# Mutations at a nanobody interface with a rhamnosyltransferase

The target is a rhamnosyltransferase from Alphaproteobacteria, possibly one domain of the full protein. Its binding site is a helical surface where leucines and alanines lie among charged residues. All structures and binding effects described here are computed, and none has been measured experimentally.

Target sequence: MPKRRKAGSERGRIALWHSLAHIEFVAIDLALDMAGRFGGEMSREFIDDFLNVAADEALHFALIERHLATMGSHYGALPAHGGLWDAASETRHDVAARLAVVPMVLEARGLDVTPGTRDRVKALGDARGAVILQRILDDEIRHVRYGANHFDAEAKRRNAAPAILWKTLVSRHFHGVVKPPFNDSARSAAGLSREFYAALV

Starting nanobody (VHH): QVQLQESGGGLVQPGGSLRLSCAASGFTSDIVAMRWYRQAPGEEREFVAFILWILGITNYADSVKGRFTISRDNGKNTLYLQMNSLKPEDTAVYFCVAKGFDNSNSWGQGTQVTVSS

Here is the predicted structure of the unmutated complex.
């Protein structure tokens, strides 16, 4: 059997875990920016929640970097501030827009895709990687819940229907696509009901 | 289980400086992040400063930015708070808090800082 098949499979594995490390590394900065930029106008609970997010993302990054080391690799890419920070820049002036896009679109997409990635990684014999992805999934549910809870409170303060406000802010500020398949059970567990996202197709 | 002991509090005049220490013991390899909180008499606890334990990235309350610096010494499992340009409103009991791998929070007993002329 060819050596190139094994090398290509290992190269593909390393590329996956590098991309996951990068996502988690940038997520640290996004959580700290949420707490620092909007903490003064929100609540003590808001600051605590998003500092907890930053700590969880740092733990995820550390787990992924350690896993890369077992594959003879390491996170060596510089942080990319462009794409993910573009979403942050677009929402820098409005906490409701930031909550709608960062935790409620970007983190929530993680709920949709992470279970499949976990199952594929496990089927390929990477049980340790599957455990890491399960921890990331469990923490992401909590992170989306923080975002949804604070968004609902802010919508109430504005006398706005949360799902309507959310759709308006996502349409205005998120330049990607919110698309199926959705993880309805995890989104429901996070307090992100289908009323938010079902009509965006 | 992480155990925390604060020290370095005391009485200082306005404009003065203090350095608080928080020594961590027990299962210190589980520490993910650490914080300083403070509580004045009759008030709720308030956030002061935060550090990611491994990466060293920090965050501060607006009221202390530019005056306080959080840092750590991983070799000694010790968290620091350098407090400069102290004001009477900085008077409080200061607590360190450790967030663990299991999402638990461990609190120290606190150290009193009093800023008075």
């Amino acid at each position: 059997m060819p050596k190139r098949r094994k090398a290509g499979s290992e190269r593909g594995r390393i590329a996956l875990w590098h991309s996951l490390a990068h996502i988690e590394f940038v997520a640290i900065d996004l959580a700290l920016d949420m707490a620092g930029r909007f903490g003064g106008e929100m609540s003590r609970e808001f600051i605590d929640d998003f500092l907890n997010v930053a700590a969880d993302e740092a733990l995820h990054f550390a787990l992924i970097e350690r896993h890369l080391a077992t594959m003879g690799s390491h996170y060596g890419a510089l942080p990319a501030h462009g794409g993910l920070w573009d979403a942050a820049s677009e929402t820098r002036h409005d906490v409701a827009a930031r909550l709608a896009v960062v935790p409620m679109v970007l983190e929530a997409r993680g709920l949709d895709v992470t279970p499949g990635t976990r199952d594929r990684v496990k089927a390929l014999g990477d049980a340790r990687g599957a455990v890491i992805l399960q921890r990331i999934l469990d923490d992401e549910i909590r992170h989306v819940r923080y975002g949804a809870n604070h968004f609902d409170a802010e919508a109430k303060r504005r006398n706005a229907a949360p799902a309507i406000l959310w759709k308006t802010l996502v349409s205005r500020h998120f330049h990607g696509v919110v698309k199926p398949p959705f993880n309805d059970s995890a989104r429901s567990a996070a307090g992100l009901s289908r009323e938010f996202y079902a009509a965006l197709v | 289980q992480v155990q925390l002991q604060e020290s370095g509090g005391g009485l200082v005049q306005p404009g003065g400086s203090l350095r608080l220490s928080c020594a961590a013991s027990g299962f210190t390899s589980d520490i993910v992040a650490m914080r300083w909180y403070r509580q004045a008499p009759g008030e709720e606890r308030e956030f002061v400063a935060f550090i990611l334990w491994i990466l060293g990235i920090t965050n501060y309350a607006d009221s202390v930015k530019g005056r306080f610096t959080i840092s750590r010494d991983n070799g000694k499992n010790t968290l620091y708070l350098q407090m400069n340009s102290l004001k009477p409103e900085d008077t409080a009991v200061y607590f360190c808090v450790a967030k663990g791998f299991d999402n638990s929070n461990s609190w120290g007993q606190g150290t009193q800082v009093t800023v008075s002329s």

Numbering is sequential along each chain and follows no antibody scheme. In the starting model, binder V32, F47, F50, L52, I57 and N59 cover a nonpolar patch formed by target L32, I47, L51, A55 and A58. Binder R35 and Y37 hydrogen-bond to target N52 and D48, respectively, while binder E44 and K99 form salt bridges with target R44 and D56. Each candidate is built from and compared with the template, the best design so far.

## The nonpolar patch and its charged border

The first candidate combines V32A in CDR1 with I57T in CDR2, and its predicted binding is much weaker. The original side chains rest against target A55 and L32, respectively, whereas the mutant cannot be placed reliably. Lost hydrophobic contact is a plausible cause, but the two effects cannot be separated.

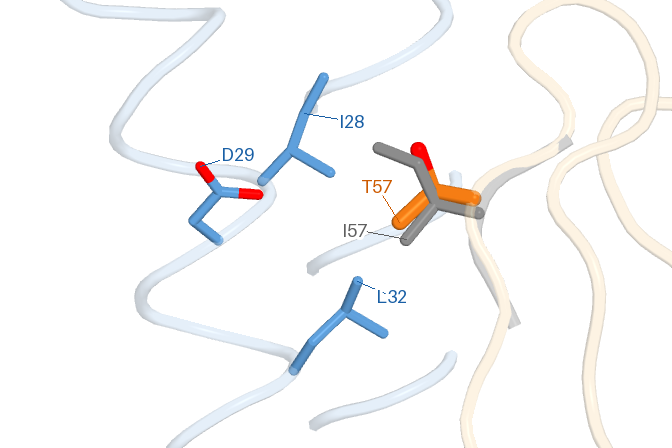
I57T near target I28, D29 and L32, with the old side chain in gray, the new one in orange and target residues in blue. These views use one predicted model apiece and draw its polar contacts as dashes; a bond that most other predictions lack is treated as absent in the text.

N103A, in CDR3, is predicted to be strongly deleterious. The asparagine only grazes target D56, R135, D139 and R142, yet alanine leaves the binding mode uncertain. A polar group may matter beside this charged cluster, although such light contacts do not explain so large an effect.

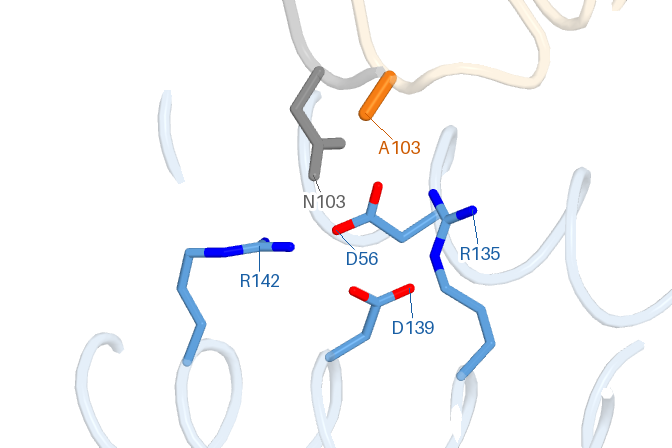
N103A beside target D56, R135, D139 and R142.

With I57V alone, the nanobody is expected to be a much weaker binder. Valine removes one carbon from the side chain that meets target L32, and no dependable complex emerges. The starting template appears sensitive to trimming here.

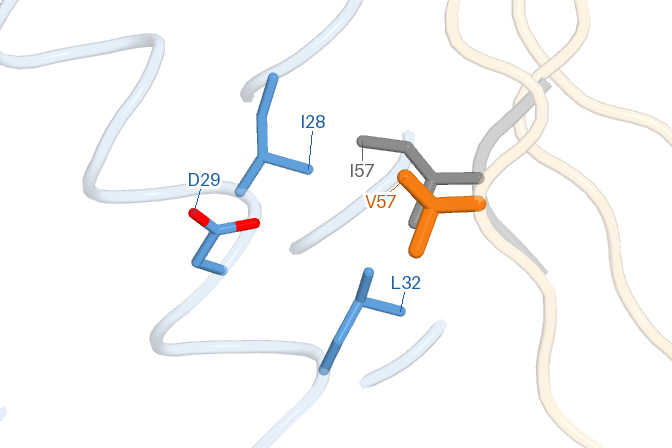
I57V with target I28, D29 and L32.

N59W, in CDR2, is predicted to be beneficial and enters the template. The asparagine lies against target L51, while the tryptophan covers target L32 and G36. Glycine leaves the helix surface exposed, which probably suits a broad, flat ring. Binder I57 meanwhile loses its packing against target L32, so that contact seems dispensable once tryptophan is present.

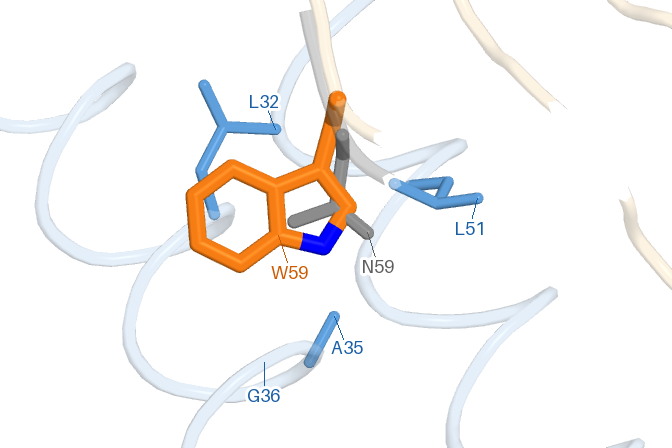
N59W among target L32, A35, G36 and L51.

Predicted binding is weaker with N103Y. Unlike the lightly engaged asparagine, tyrosine hydrogen-bonds to target R135 and D139 and lies against both, as well as R142. Elsewhere, binder F47 loses contact with target I47. The added contacts do not explain the decline, though covering charged groups with a ring may carry a desolvation cost.

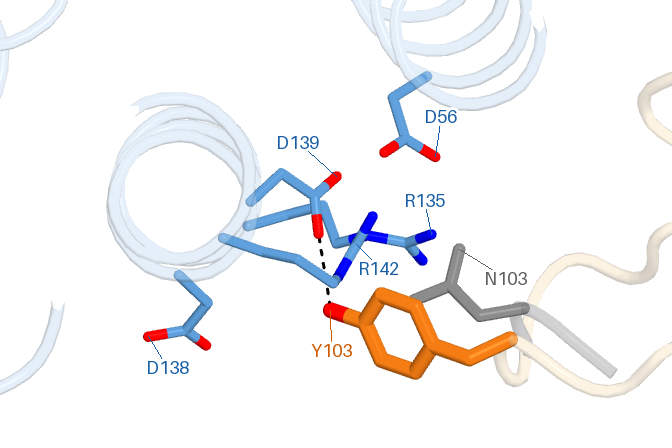
N103Y with target D56, R135, D138, D139 and R142.

F50Y, in CDR2, is predicted to be deleterious. The ring stays against target L32 and L51, and the new hydroxyl hydrogen-bonds to the backbone of target L51 and A55. Helical backbone groups usually have partners already, so these bonds may not repay the cost of burying a hydroxyl.

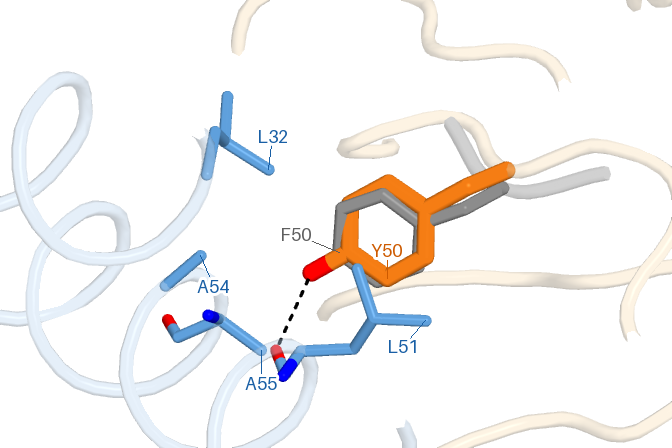
F50Y near target L32, L51, A54 and A55.

The N103R candidate is expected to be a stronger binder and becomes the template. Arginine replaces marginal contacts with a salt bridge to target D139, which may outweigh repulsion from nearby target R135 and R142. The nanobody also shifts: its V32 moves from target A55 to A58, and its Y37 trades a hydrogen bond to target D48 for contact with L51.

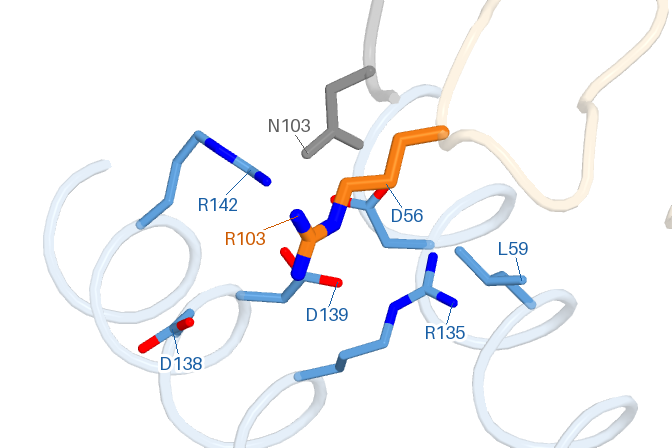
N103R with target D56, L59, R135, D138, D139 and R142.

F50A makes predicted binding much weaker. In the shifted template, the phenylalanine spans target I28, L32, A54, A55 and A58. Alanine yields no well-defined complex, presumably because this broad contact is removed with nothing added in compensation.

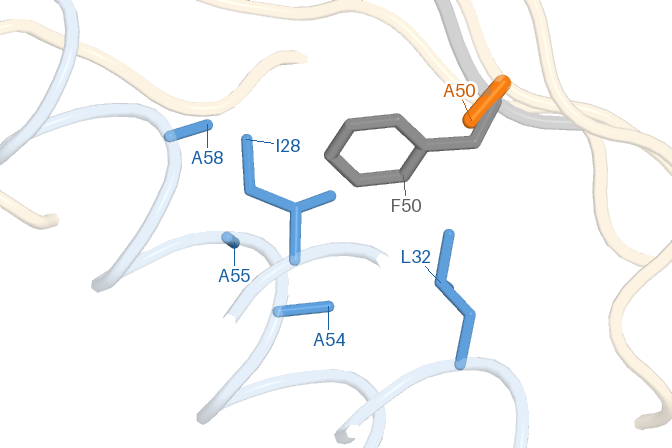
F50A laid onto the template's pose, with target I28, L32, A54, A55 and A58.

## CDR3 and the helix around target A55

Together, G100P and R103G are predicted to be strongly deleterious. Binder G100 originally skims target L59, and R103 pairs with target D139; neither replacement keeps a consistent contact, and the nanobody repositions. The lost salt bridge and altered loop geometry could both contribute, since proline restricts the backbone and glycine loosens it.

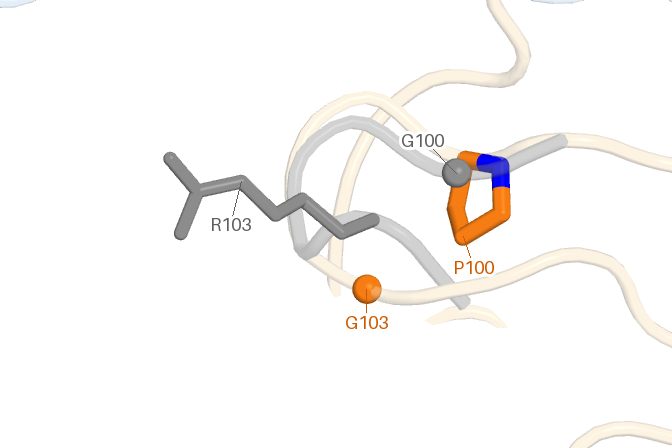
G100P and R103G, with the old binder laid onto the new pose and no target residue close enough to draw.

For K99Y with F101T, predicted binding is stronger, and both mutations are carried forward. Tyrosine replaces the lysine's salt bridge to target D56 with a hydrogen bond and packing, while still touching target A55. Threonine gives up the phenylalanine's contacts with target A62, L63 and R66 but keeps L59 and the backbone hydrogen bond to R135. The pose shifts, restoring hydrogen bonds from binder R35 and Y37 to target N52 and D48. Better overall seating may explain the gain, which cannot be assigned to either mutation alone.

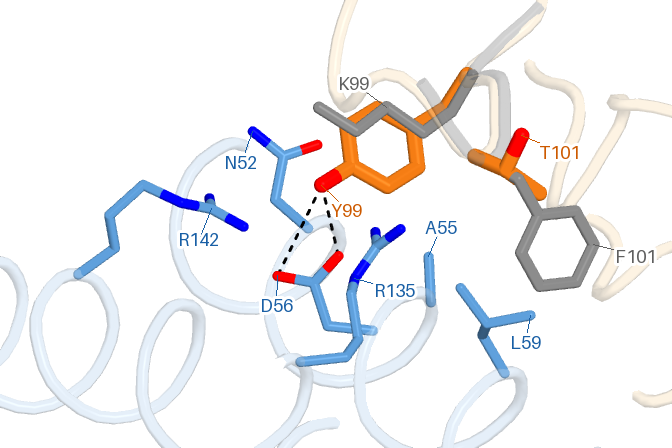
K99Y and F101T, with the old binder laid onto the new pose, near target N52, A55, D56, L59, R135 and R142.

F50W is expected to give a much weaker binder. Tryptophan retains the phenylalanine's contacts with target L32 and L51 and adds A54 and A55. These contacts do not account for the result, although the larger ring may crowd the helices.

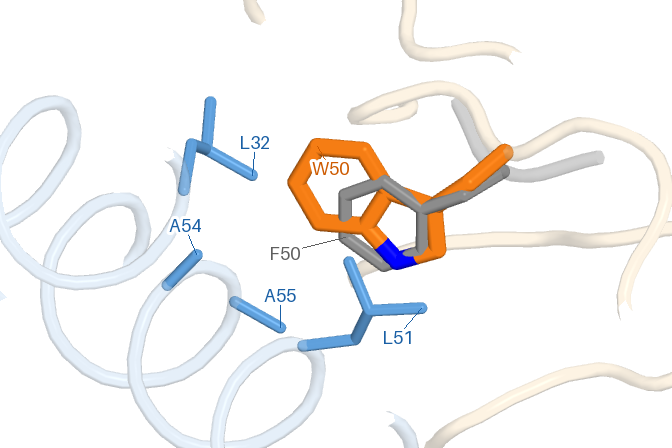
F50W against target L32, L51, A54 and A55.

V32M is predicted to be strongly deleterious. Valine touches target A55 and L59, but methionine keeps only L59. Binder T101 and R103 also lose packing against target L59 and R135, respectively, suggesting that the longer, flexible side chain disturbs the seating of CDR3.

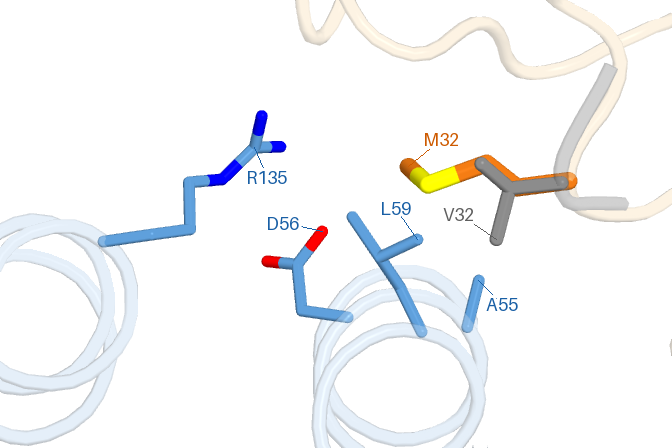
V32M near target A55, D56, L59 and R135.

T101F and R103N restore two starting residues, and predicted binding is weaker. Binder position 101 keeps the same contacts, while asparagine exchanges the salt bridge to target D139 for a hydrogen bond to target D56. This agrees with the earlier predicted benefit of N103R alone, though a contribution from T101F remains possible.

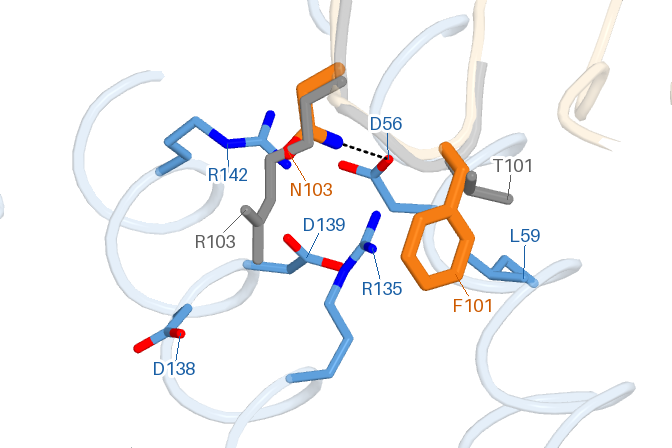
T101F and R103N with target D56, L59, R135, D138, D139 and R142.

## CDR2 and the rim of the patch

The candidate carrying L52R and I54R is expected to be a much weaker binder. The leucine sits against target A55 and A58, and the isoleucine lightly brushes target A62. With two arginines, the model finds no convincing placement, probably because these alanines offer no partner for a bulky, charged group.

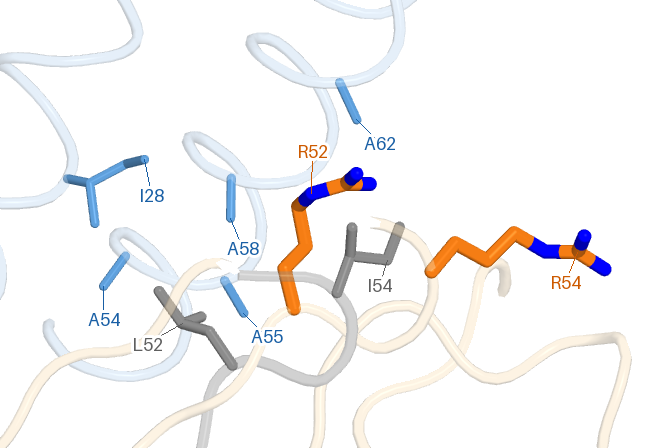
L52R and I54R near target I28, A54, A55, A58 and A62.

L55I is predicted to be neutral, so the template keeps leucine. Both isomers make glancing contact with target I28 and A58, and isoleucine also just reaches target F61. Branching seems to matter little at this peripheral position.

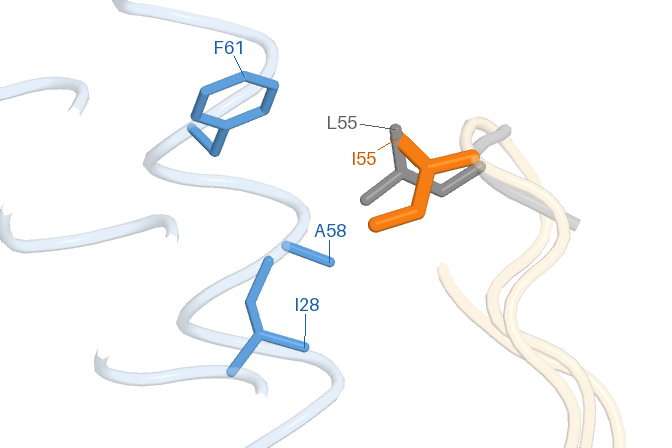
L55I beside target I28, A58 and F61.

Predicted binding is essentially unchanged by I54V, which is not retained. The shorter side chain loses a faint contact with target A62 that apparently contributes little.

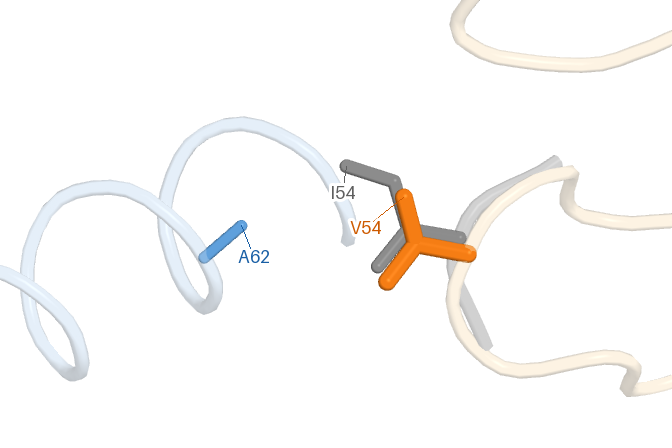
I54V next to target A62.

F50T combined with I57R is predicted to be beneficial, and both are kept. Threonine gives up the ring's packing against target L32 and L51, retaining only slight contact with L51. Arginine replaces a marginal contact with target L32 by a salt bridge to target D29. Binder R35 also settles against target L51 and hydrogen-bonds to its backbone. These gains may supply the compensation that F50A lacks, but neither mutation is tested alone.

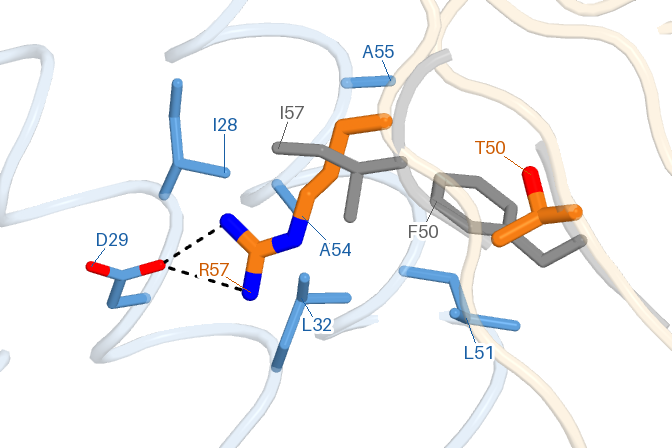
F50T and I57R with target I28, D29, L32, L51, A54 and A55.

## The interface as a whole

The best design overall carries F50T, I57R, N59W, K99Y, F101T and N103R. Its predicted binding is much stronger than that of the starting nanobody, and its interface is modelled with confidence.

Final sequence: QVQLQESGGGLVQPGGSLRLSCAASGFTSDIVAMRWYRQAPGEEREFVATILWILGRTWYADSVKGRFTISRDNGKNTLYLQMNSLKPEDTAVYFCVAYGTDRSNSWGQGTQVTVSS

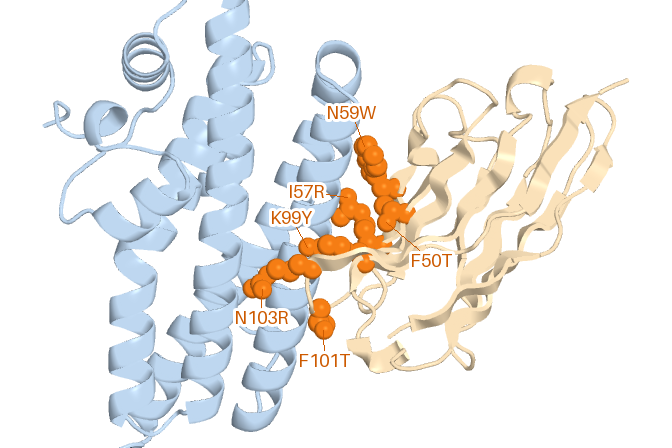
The final complex, with the target in pale blue, the binder in pale orange and side chains that differ from the start as orange spheres.

The predictions favor hydrophobic coverage of the target's nonpolar patch. A broad aromatic at binder position 59 covers target L32, A35, G36 and L51, supported by binder F47 on target L51. Valine at binder position 32 and leucine at 52 cover target A55, A58 and L59.

Around that patch, the predictions favor matched polar partners: arginine at binder position 103 for target D139, and arginine at 57 for target D29, the latter together with threonine at 50. Binder Y99 and T101 are favored as a pair, engaging target D56 and R135. Binder R35, Y37, E44 and R45 complete the polar contacts with target N52, D48 and R44.

The predictions disfavor larger aromatics or a lone alanine substitution at binder position 50, methionine at 32, paired arginines at 52 and 54, and shortening I57 in the starting design. They also disfavor alanine or tyrosine at 103, and glycine there combined with proline at 100. Conservative changes at 54 and 55 are predicted to be neutral, and extra contacts alone are no assurance of stronger predicted binding.